Engineer: A tryptophan sits where a helix meets the strands of our target, a STAS/SEC14 domain-containing protein. A 75-residue minibinder lays two helices across that site.

Target: MRTLPSPHFLQLVYRPELGVLVGRWLQPLTTEELQTGYLAMLEAAAELQCRFWLVDGRRRTHAHSNDSRWMMEVFFPQLEPRLGGQTYLGYLFTPTHLQDLETDADLPSLSYFDGRPYQIRRFIEEQGAMQWLAHCRALQLAGAALVQG

Starting binder: SPKKKQLLKVTKGILEELMGQIDEYIAKLENNPGMSEEARQHILQLIKENIQQMVFAVKRAARYIRLGERKRAQQ

In silico complex, binder last:
Amino acid sequence: MRTLPSPHFLQLVYRPELGVLVGRWLQPLTTEELQTGYLAMLEAAAELQCRFWLVDGRRRTHAHSNDSRWMMEVFFPQLEPRLGGQTYLGYLFTPTHLQDLETDADLPSLSYFDGRPYQIRRFIEEQGAMQWLAHCRALQLAGAALVQG
Amino acid sequence: SPKKKQLLKVTKGILEELMGQIDEYIAKLENNPGMSEEARQHILQLIKENIQQMVFAVKRAARYIRLGERKRAQQ
């Protein structure tokens, strides 16, 4: 487990035994803080060449519609060029927050592996998110071996 | 092919693990009839997440198989 440099409102830890980058929002965020924190996470992921992320948003109680736009239009498009492949993001939310997100039409829907630079899934427990990321990694390793032939 | 068999073995293992967890969640619902509605909805959400993960794993495996077949057909 390696603690990484990050702004004070974001805890960054790399779990080398899992191949997972863990970013935990420690407080509610301004737009500037959110953008700064995500960019710091991407810099760390690029250095580690890590495409499996756990994003803990359970302490972040507010989501603004402008934040979703920045994520879709500015942040997510940077993932594939910087990391060389599809990134998998497991998001942690409280049950109440997750219910709100499921009714919000502005949030990205979960998508199957369709060539997008990312795959996002939402979870209420960390064990489930970590398991999903481990499954994604195992499938990628076996799948890449099959494709490389 | 050995690599296709390995991918299918990995996929099967993922499905078995996820299904075993669904069994545990169902047992929690059955063994705690007095739980709050909030707690019940929490467990139902966990079951939903596992089912979605199973579908996702199968679709990903199928895509890798198609990509491997397409690459070999191009040789």

Analyst: Every structure and binding effect here is computed rather than measured. Each step edits the parent sequence, meaning the best binder so far.

Engineer: How does Ile14Lys/Tyr64Val stack up against the start?

Analyst: Far behind in predicted binding, with no reliable pose. Binder Ile14 originally rests on target His135 and Leu139, and Tyr64 on target Gln140 and Gly143. Burying a charge or losing the ring could each hurt.

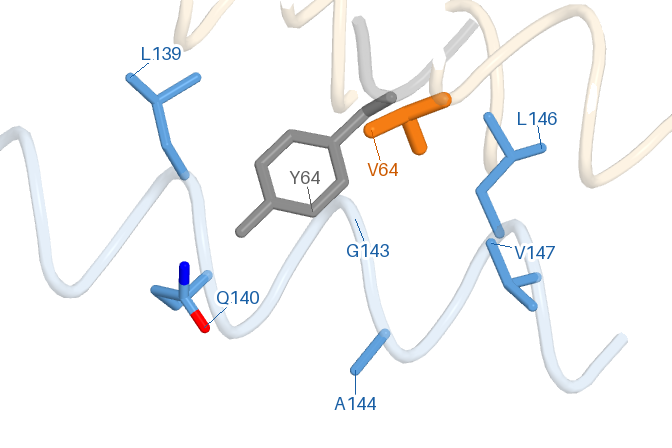
Tyr64Val near target Gln140 and Gly143, with the old side chain gray, the new one orange and target residues blue. Only one of the repeated predictions is pictured each time, with dashes for its possible hydrogen bonds; some don't hold up in repeat predictions, and the text doesn't count them.

Engineer: Up, down or flat for Gln45Met/Gln52Glu?

Analyst: Up, by prediction, so this becomes the parent sequence. Met45 keeps target Ile124 and trades Leu98 and a hydrogen bond to Glu102 for nonpolar contact with Pro95. Glu52 turns a hydrogen bond with target Arg121 into a salt bridge. Either could supply the gain.

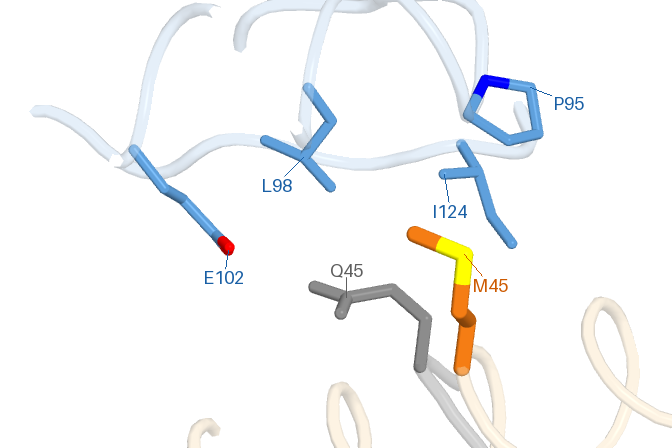
Gln45Met among target Pro95, Leu98, Glu102 and Ile124.

Engineer: Is Lys3Gln/Gly13Pro worth synthesizing for tighter binding?

Analyst: No, it is predicted to bind far worse and cannot be placed reliably. The parent's Lys3 lies against target Ala145 and Leu146. Gly13 has no lasting target contact, but proline there may disrupt the binder's first helix.

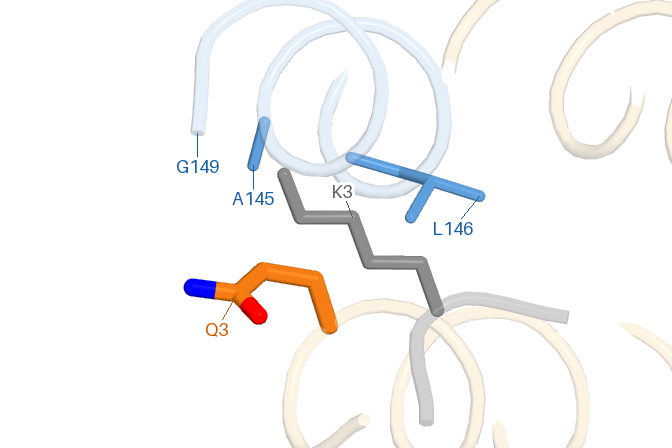
Lys3Gln near target Ala145, Leu146 and Gly149.

Engineer: Is Leu7Asn/Arg63Tyr worse than the parent sequence?

Analyst: Yes, far worse as modelled, and its pose is uncertain. Binder Leu7 meets target Ala142, a nonpolar spot that probably suits asparagine poorly. Arg63 only grazes target Asp114 and Gly115, though its replacement may also contribute.

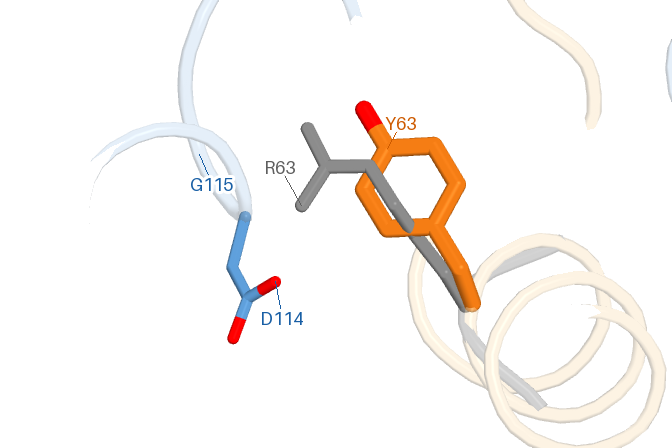
Arg63Tyr overlaid on the parent's pose, near target Asp114 and Gly115.

Engineer: How does Glu52Gly/Gln53Met compare?

Analyst: Ahead in predicted binding, and it becomes the parent sequence. Gly52 gives up the salt bridge to target Arg121, while Met53 meets target Phe123 and Trp132, as glutamine does. Flexible, nonpolar methionine plausibly suits those rings better, but the edits are not separated.

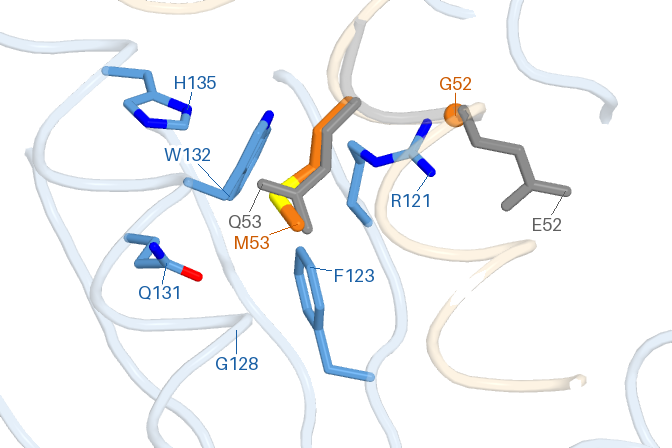
Glu52Gly/Gln53Met near target Arg121, Phe123 and Trp132.

Engineer: Which way does Lys4Arg/Ile14Leu move binding?

Analyst: Sharply down, by prediction. Arg4 loosens contact with target Leu146, Leu14 keeps target His135 but loses Leu139, and the binder shifts. Leucine branches farther from the backbone than isoleucine, so shape may matter here as well as hydrophobicity.

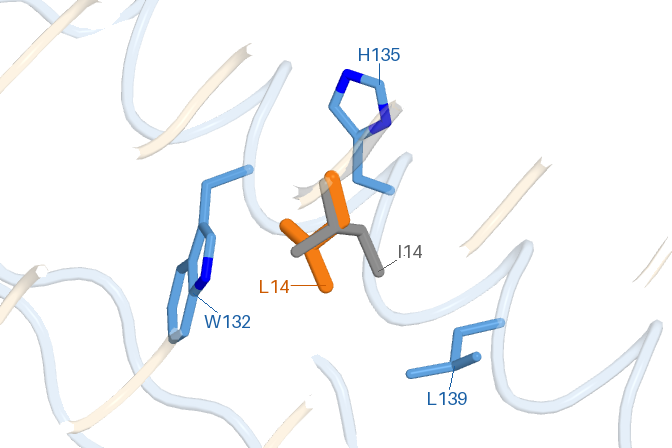
Ile14Leu near target His135 and Leu139, with the old binder overlaid on the new pose.

Engineer: Is Leu46Met/Met53Trp worth making?

Analyst: No, it is expected to bind worse. Binder position 46 loses its packing against target Ile124 and Glu125. Trp53 keeps target Trp132 but exchanges Phe123 for Gln119 and Arg121. The pose moves, perhaps to accommodate the bulky ring.

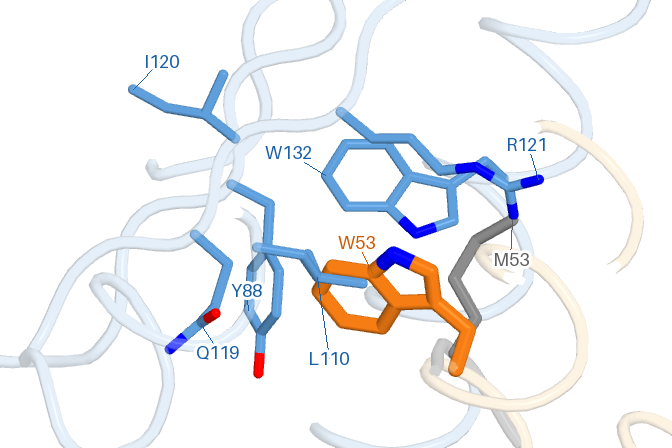
Met53Trp near target Gln119, Arg121 and Trp132, with the old binder overlaid on the new pose.

Engineer: Does Val10Met/Lys59Arg bind worse?

Analyst: No, it is predicted to be equivalent, so the parent sequence stays. Met10 adds target Ala142 to Ala138. Arg59, replacing a lysine with no stable partner, meets target Ser111 and forms a salt bridge with Asp114. The added contacts bring no evident benefit.

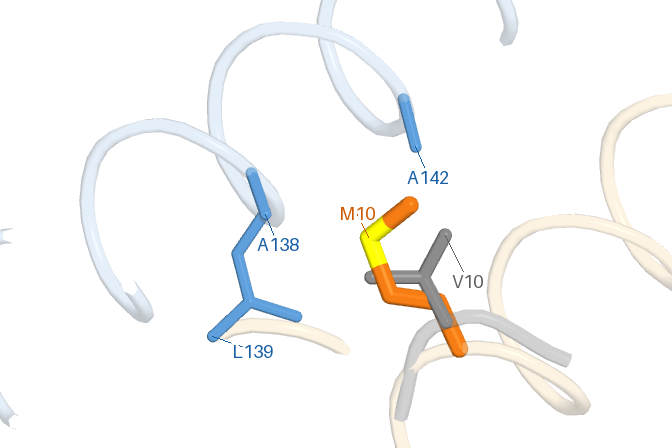
Val10Met near target Ala138, Leu139 and Ala142.

Engineer: Where does Lys4Arg/Leu7Phe stand?

Analyst: Roughly level in computed binding. Phe7 keeps target Ala142 and Gly143 and adds Leu139 and Leu146, while Arg4 again only brushes Leu146. This points toward Ile14Leu as the trouble in the earlier pairing, unless phenylalanine masks a cost of arginine.

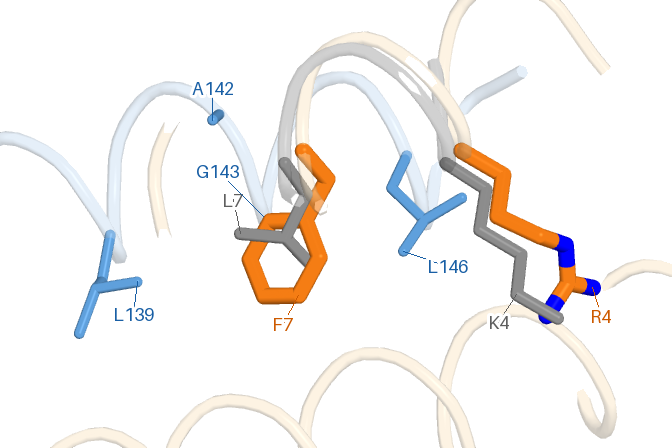
Lys4Arg/Leu7Phe near target Leu139, Ala142, Gly143 and Leu146.

Engineer: Up, down or flat for Met45Arg/Gly52Glu?

Analyst: Flat, as modelled. Arg45 keeps target Ile124, swaps Pro95 for Leu98 and pairs with Glu102, while Glu52 restores the salt bridge to target Arg121. The cost of stripping water from these charges may cancel their attraction.

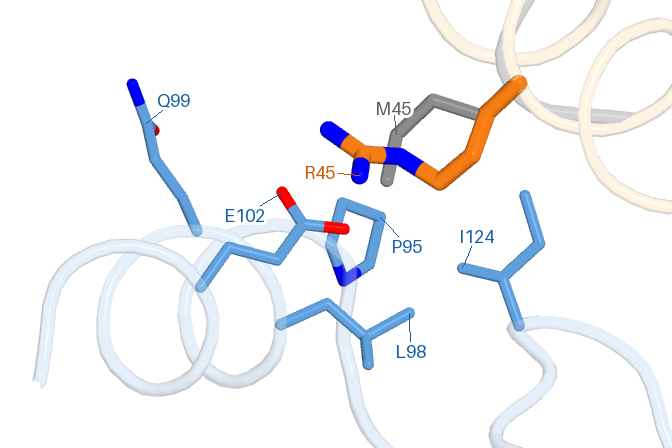
Met45Arg among target Pro95, Leu98, Glu102 and Ile124.

Engineer: Should I synthesize Lys4Leu/Ala39Asp for tighter binding?

Analyst: Probably not; predicted binding is unchanged. Leucine lies against target Leu146, presumably much as lysine's carbon chain does. Binder position 39, in the second helix, makes no sustained target contact with either side chain.

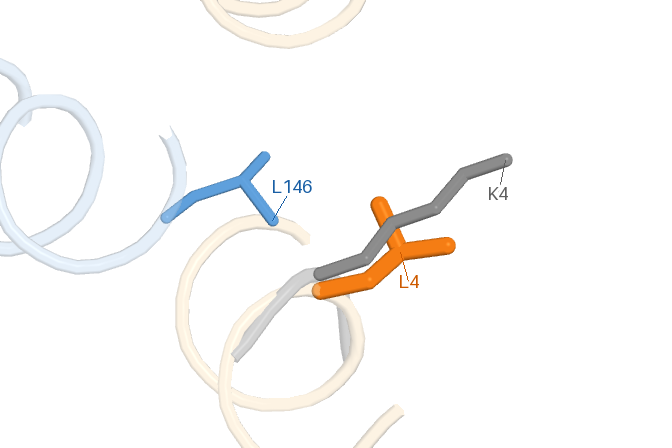
Lys4Leu beside target Leu146.

Engineer: Is Lys3His/Lys71Arg a worse binder?

Analyst: No, it is computed to be about equal. His3 keeps target Leu146 and trades Gly149 for Ala145. Arg71 keeps target Val147 but drops the hydrogen bond to Gln148. The target's tail seems to tolerate some rearrangement.

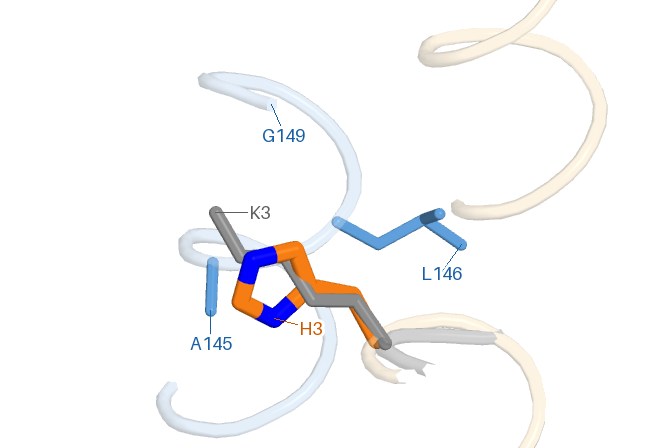
Lys3His near target Ala145, Leu146 and Gly149.

Engineer: How does Leu7Asp/Leu46Phe stack up?

Analyst: Far behind, by prediction, with no dependable pose. Aspartate brings charge to where binder Leu7 covers target Ala142 and Gly143. Phenylalanine may crowd the place where binder Leu46 fits against target Ile124 and Glu125. Either could be responsible.

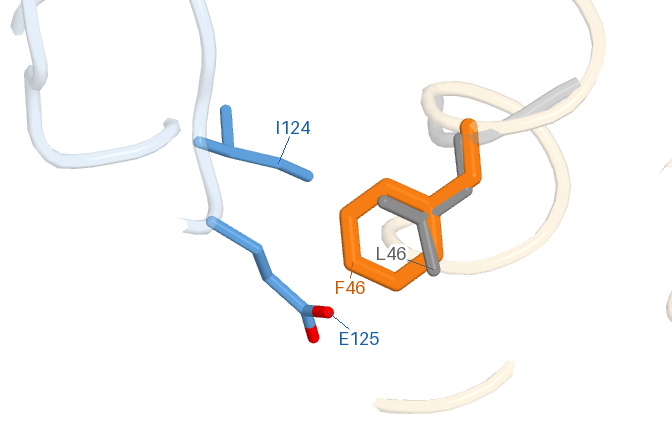
Leu46Phe overlaid on the parent's pose, near target Ile124 and Glu125.

Engineer: Does binding rise or fall with Arg66Met/Leu67Val?

Analyst: It is predicted to stay flat. Met66 loses arginine's glancing contact with target Asp114, while Val67 settles against target Val147, which leucine only skims. Both positions appear peripheral.

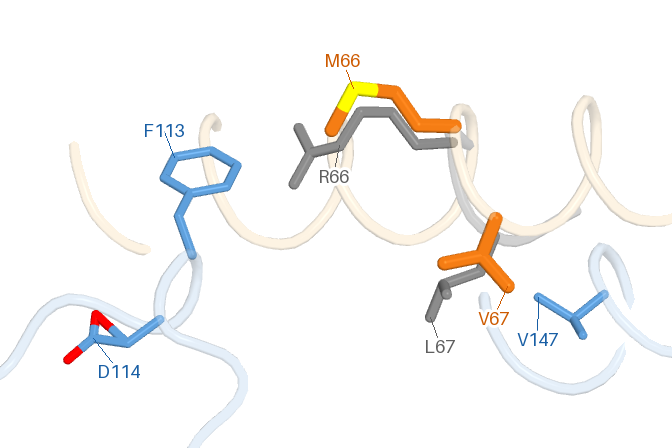
Arg66Met/Leu67Val near target Phe113, Asp114 and Val147.

Engineer: Is Ile14His/Met45Gln worth synthesizing?

Analyst: No, expected binding is far worse. His14 keeps target His135 but leaves Leu139 for Trp132, Gln45 loses the packing against target Pro95 and Ile124, and the binder shifts. Both edits add polarity where nonpolar contact may hold the helices in place.

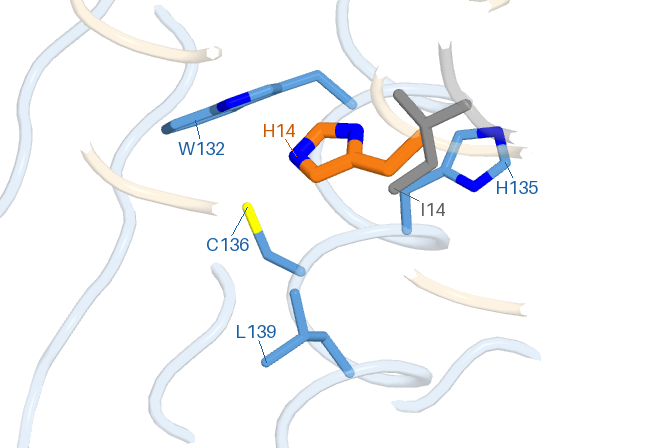
Ile14His among target Trp132, His135, Cys136 and Leu139.

Engineer: Is Met45Gln/Tyr64Arg worse than the parent sequence?

Analyst: Yes, much worse by prediction, and no trustworthy pose emerges. Besides removing Met45, it replaces the ring lying over target Leu139, Gln140 and Gly143 with a flexible, charged chain. Valine there also accompanies a large loss, suggesting that the ring matters, though neither step isolates it.

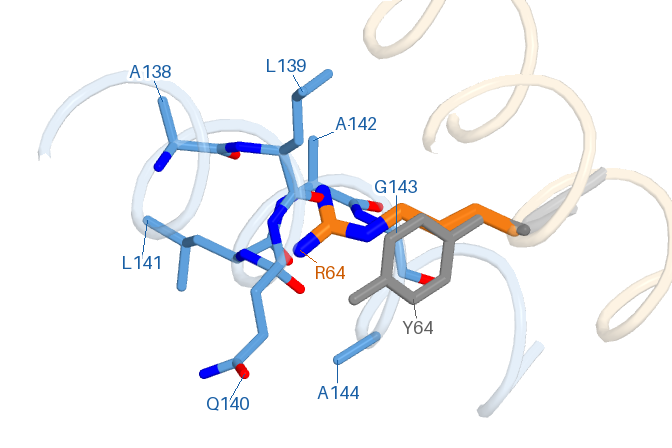
Tyr64Arg overlaid on the parent's pose, near target Leu139, Gln140 and Gly143.

Engineer: How does Leu46Val/Phe56Ile compare?

Analyst: Far behind in modelled binding. Val46 retains target Ile124 and Glu125. Binder Phe56 nestles among target Tyr88, Gln119, Arg121, Trp132 and Cys136, whereas Ile56 meets only Phe113. Vacating that aromatic pocket is the likelier cause, although valine may contribute.

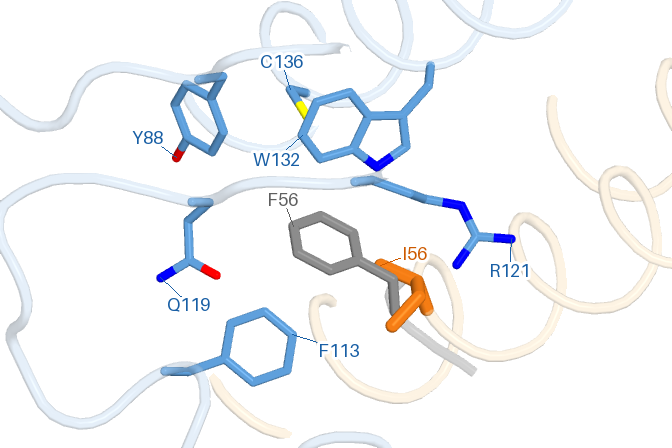
Phe56Ile among target Tyr88, Phe113, Arg121 and Trp132.

Engineer: Up, down or flat for Lys3Asn/Gln21Tyr?

Analyst: Flat, by prediction. Asn3 keeps target Leu146, leaves Gly149 and hydrogen-bonds to the backbone of Ala145. Tyr21 preserves the hydrogen bond to target Gln131 and adds packing, but binder Glu17 loses its own bond there. Gains and losses may balance.

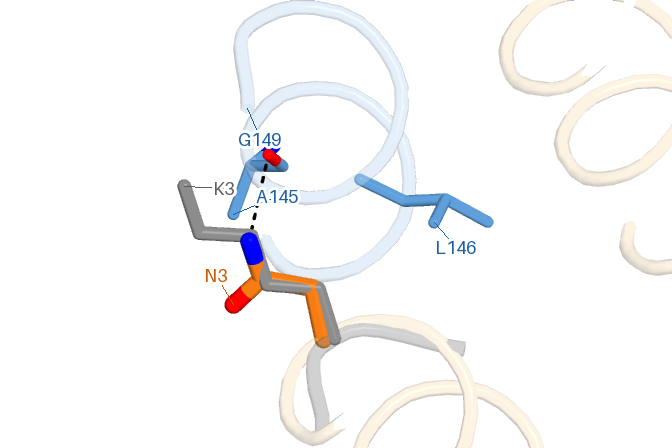
Lys3Asn near target Ala145, Leu146 and Gly149.

Engineer: Which design ranks best overall?

Analyst: The one carrying Gln45Met/Gln52Gly/Gln53Met, predicted to bind far better than the start, with a well-defined interface.

Its sequence: SPKKKQLLKVTKGILEELMGQIDEYIAKLENNPGMSEEARQHILMLIKENIGMMVFAVKRAARYIRLGERKRAQQ

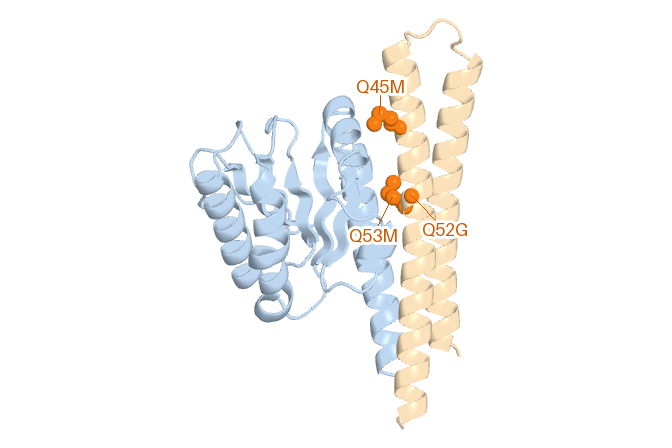
The final complex, with the target pale blue, the binder pale orange and side chains that differ from the start as orange spheres.

Engineer: What does this target want from a binder?

Analyst: The predictions favor well-fitted nonpolar side chains, though paired edits make each assignment an inference. On the binder's second helix, that means phenylalanine at 56 beside target Tyr88 and Trp132, methionine at 53 against Phe123 and Trp132, methionine at 45 and leucine at 46 around Ile124, and tyrosine at 64 over Gly143. On the first helix, they favor isoleucine at 14 against target His135 and Leu139, and leucine or phenylalanine at 7 against Ala142.

Binder positions 3, 4, 52 and 71 tolerate change, and 45 also accepts arginine alongside Glu52, but extra salt bridges bring no consistent predicted gain. The predictions argue against polar residues at 7 or 14, altered branching at 14, proline within the first helix, bulky rings at 46 or 53, and losing the rings at 56 or 64.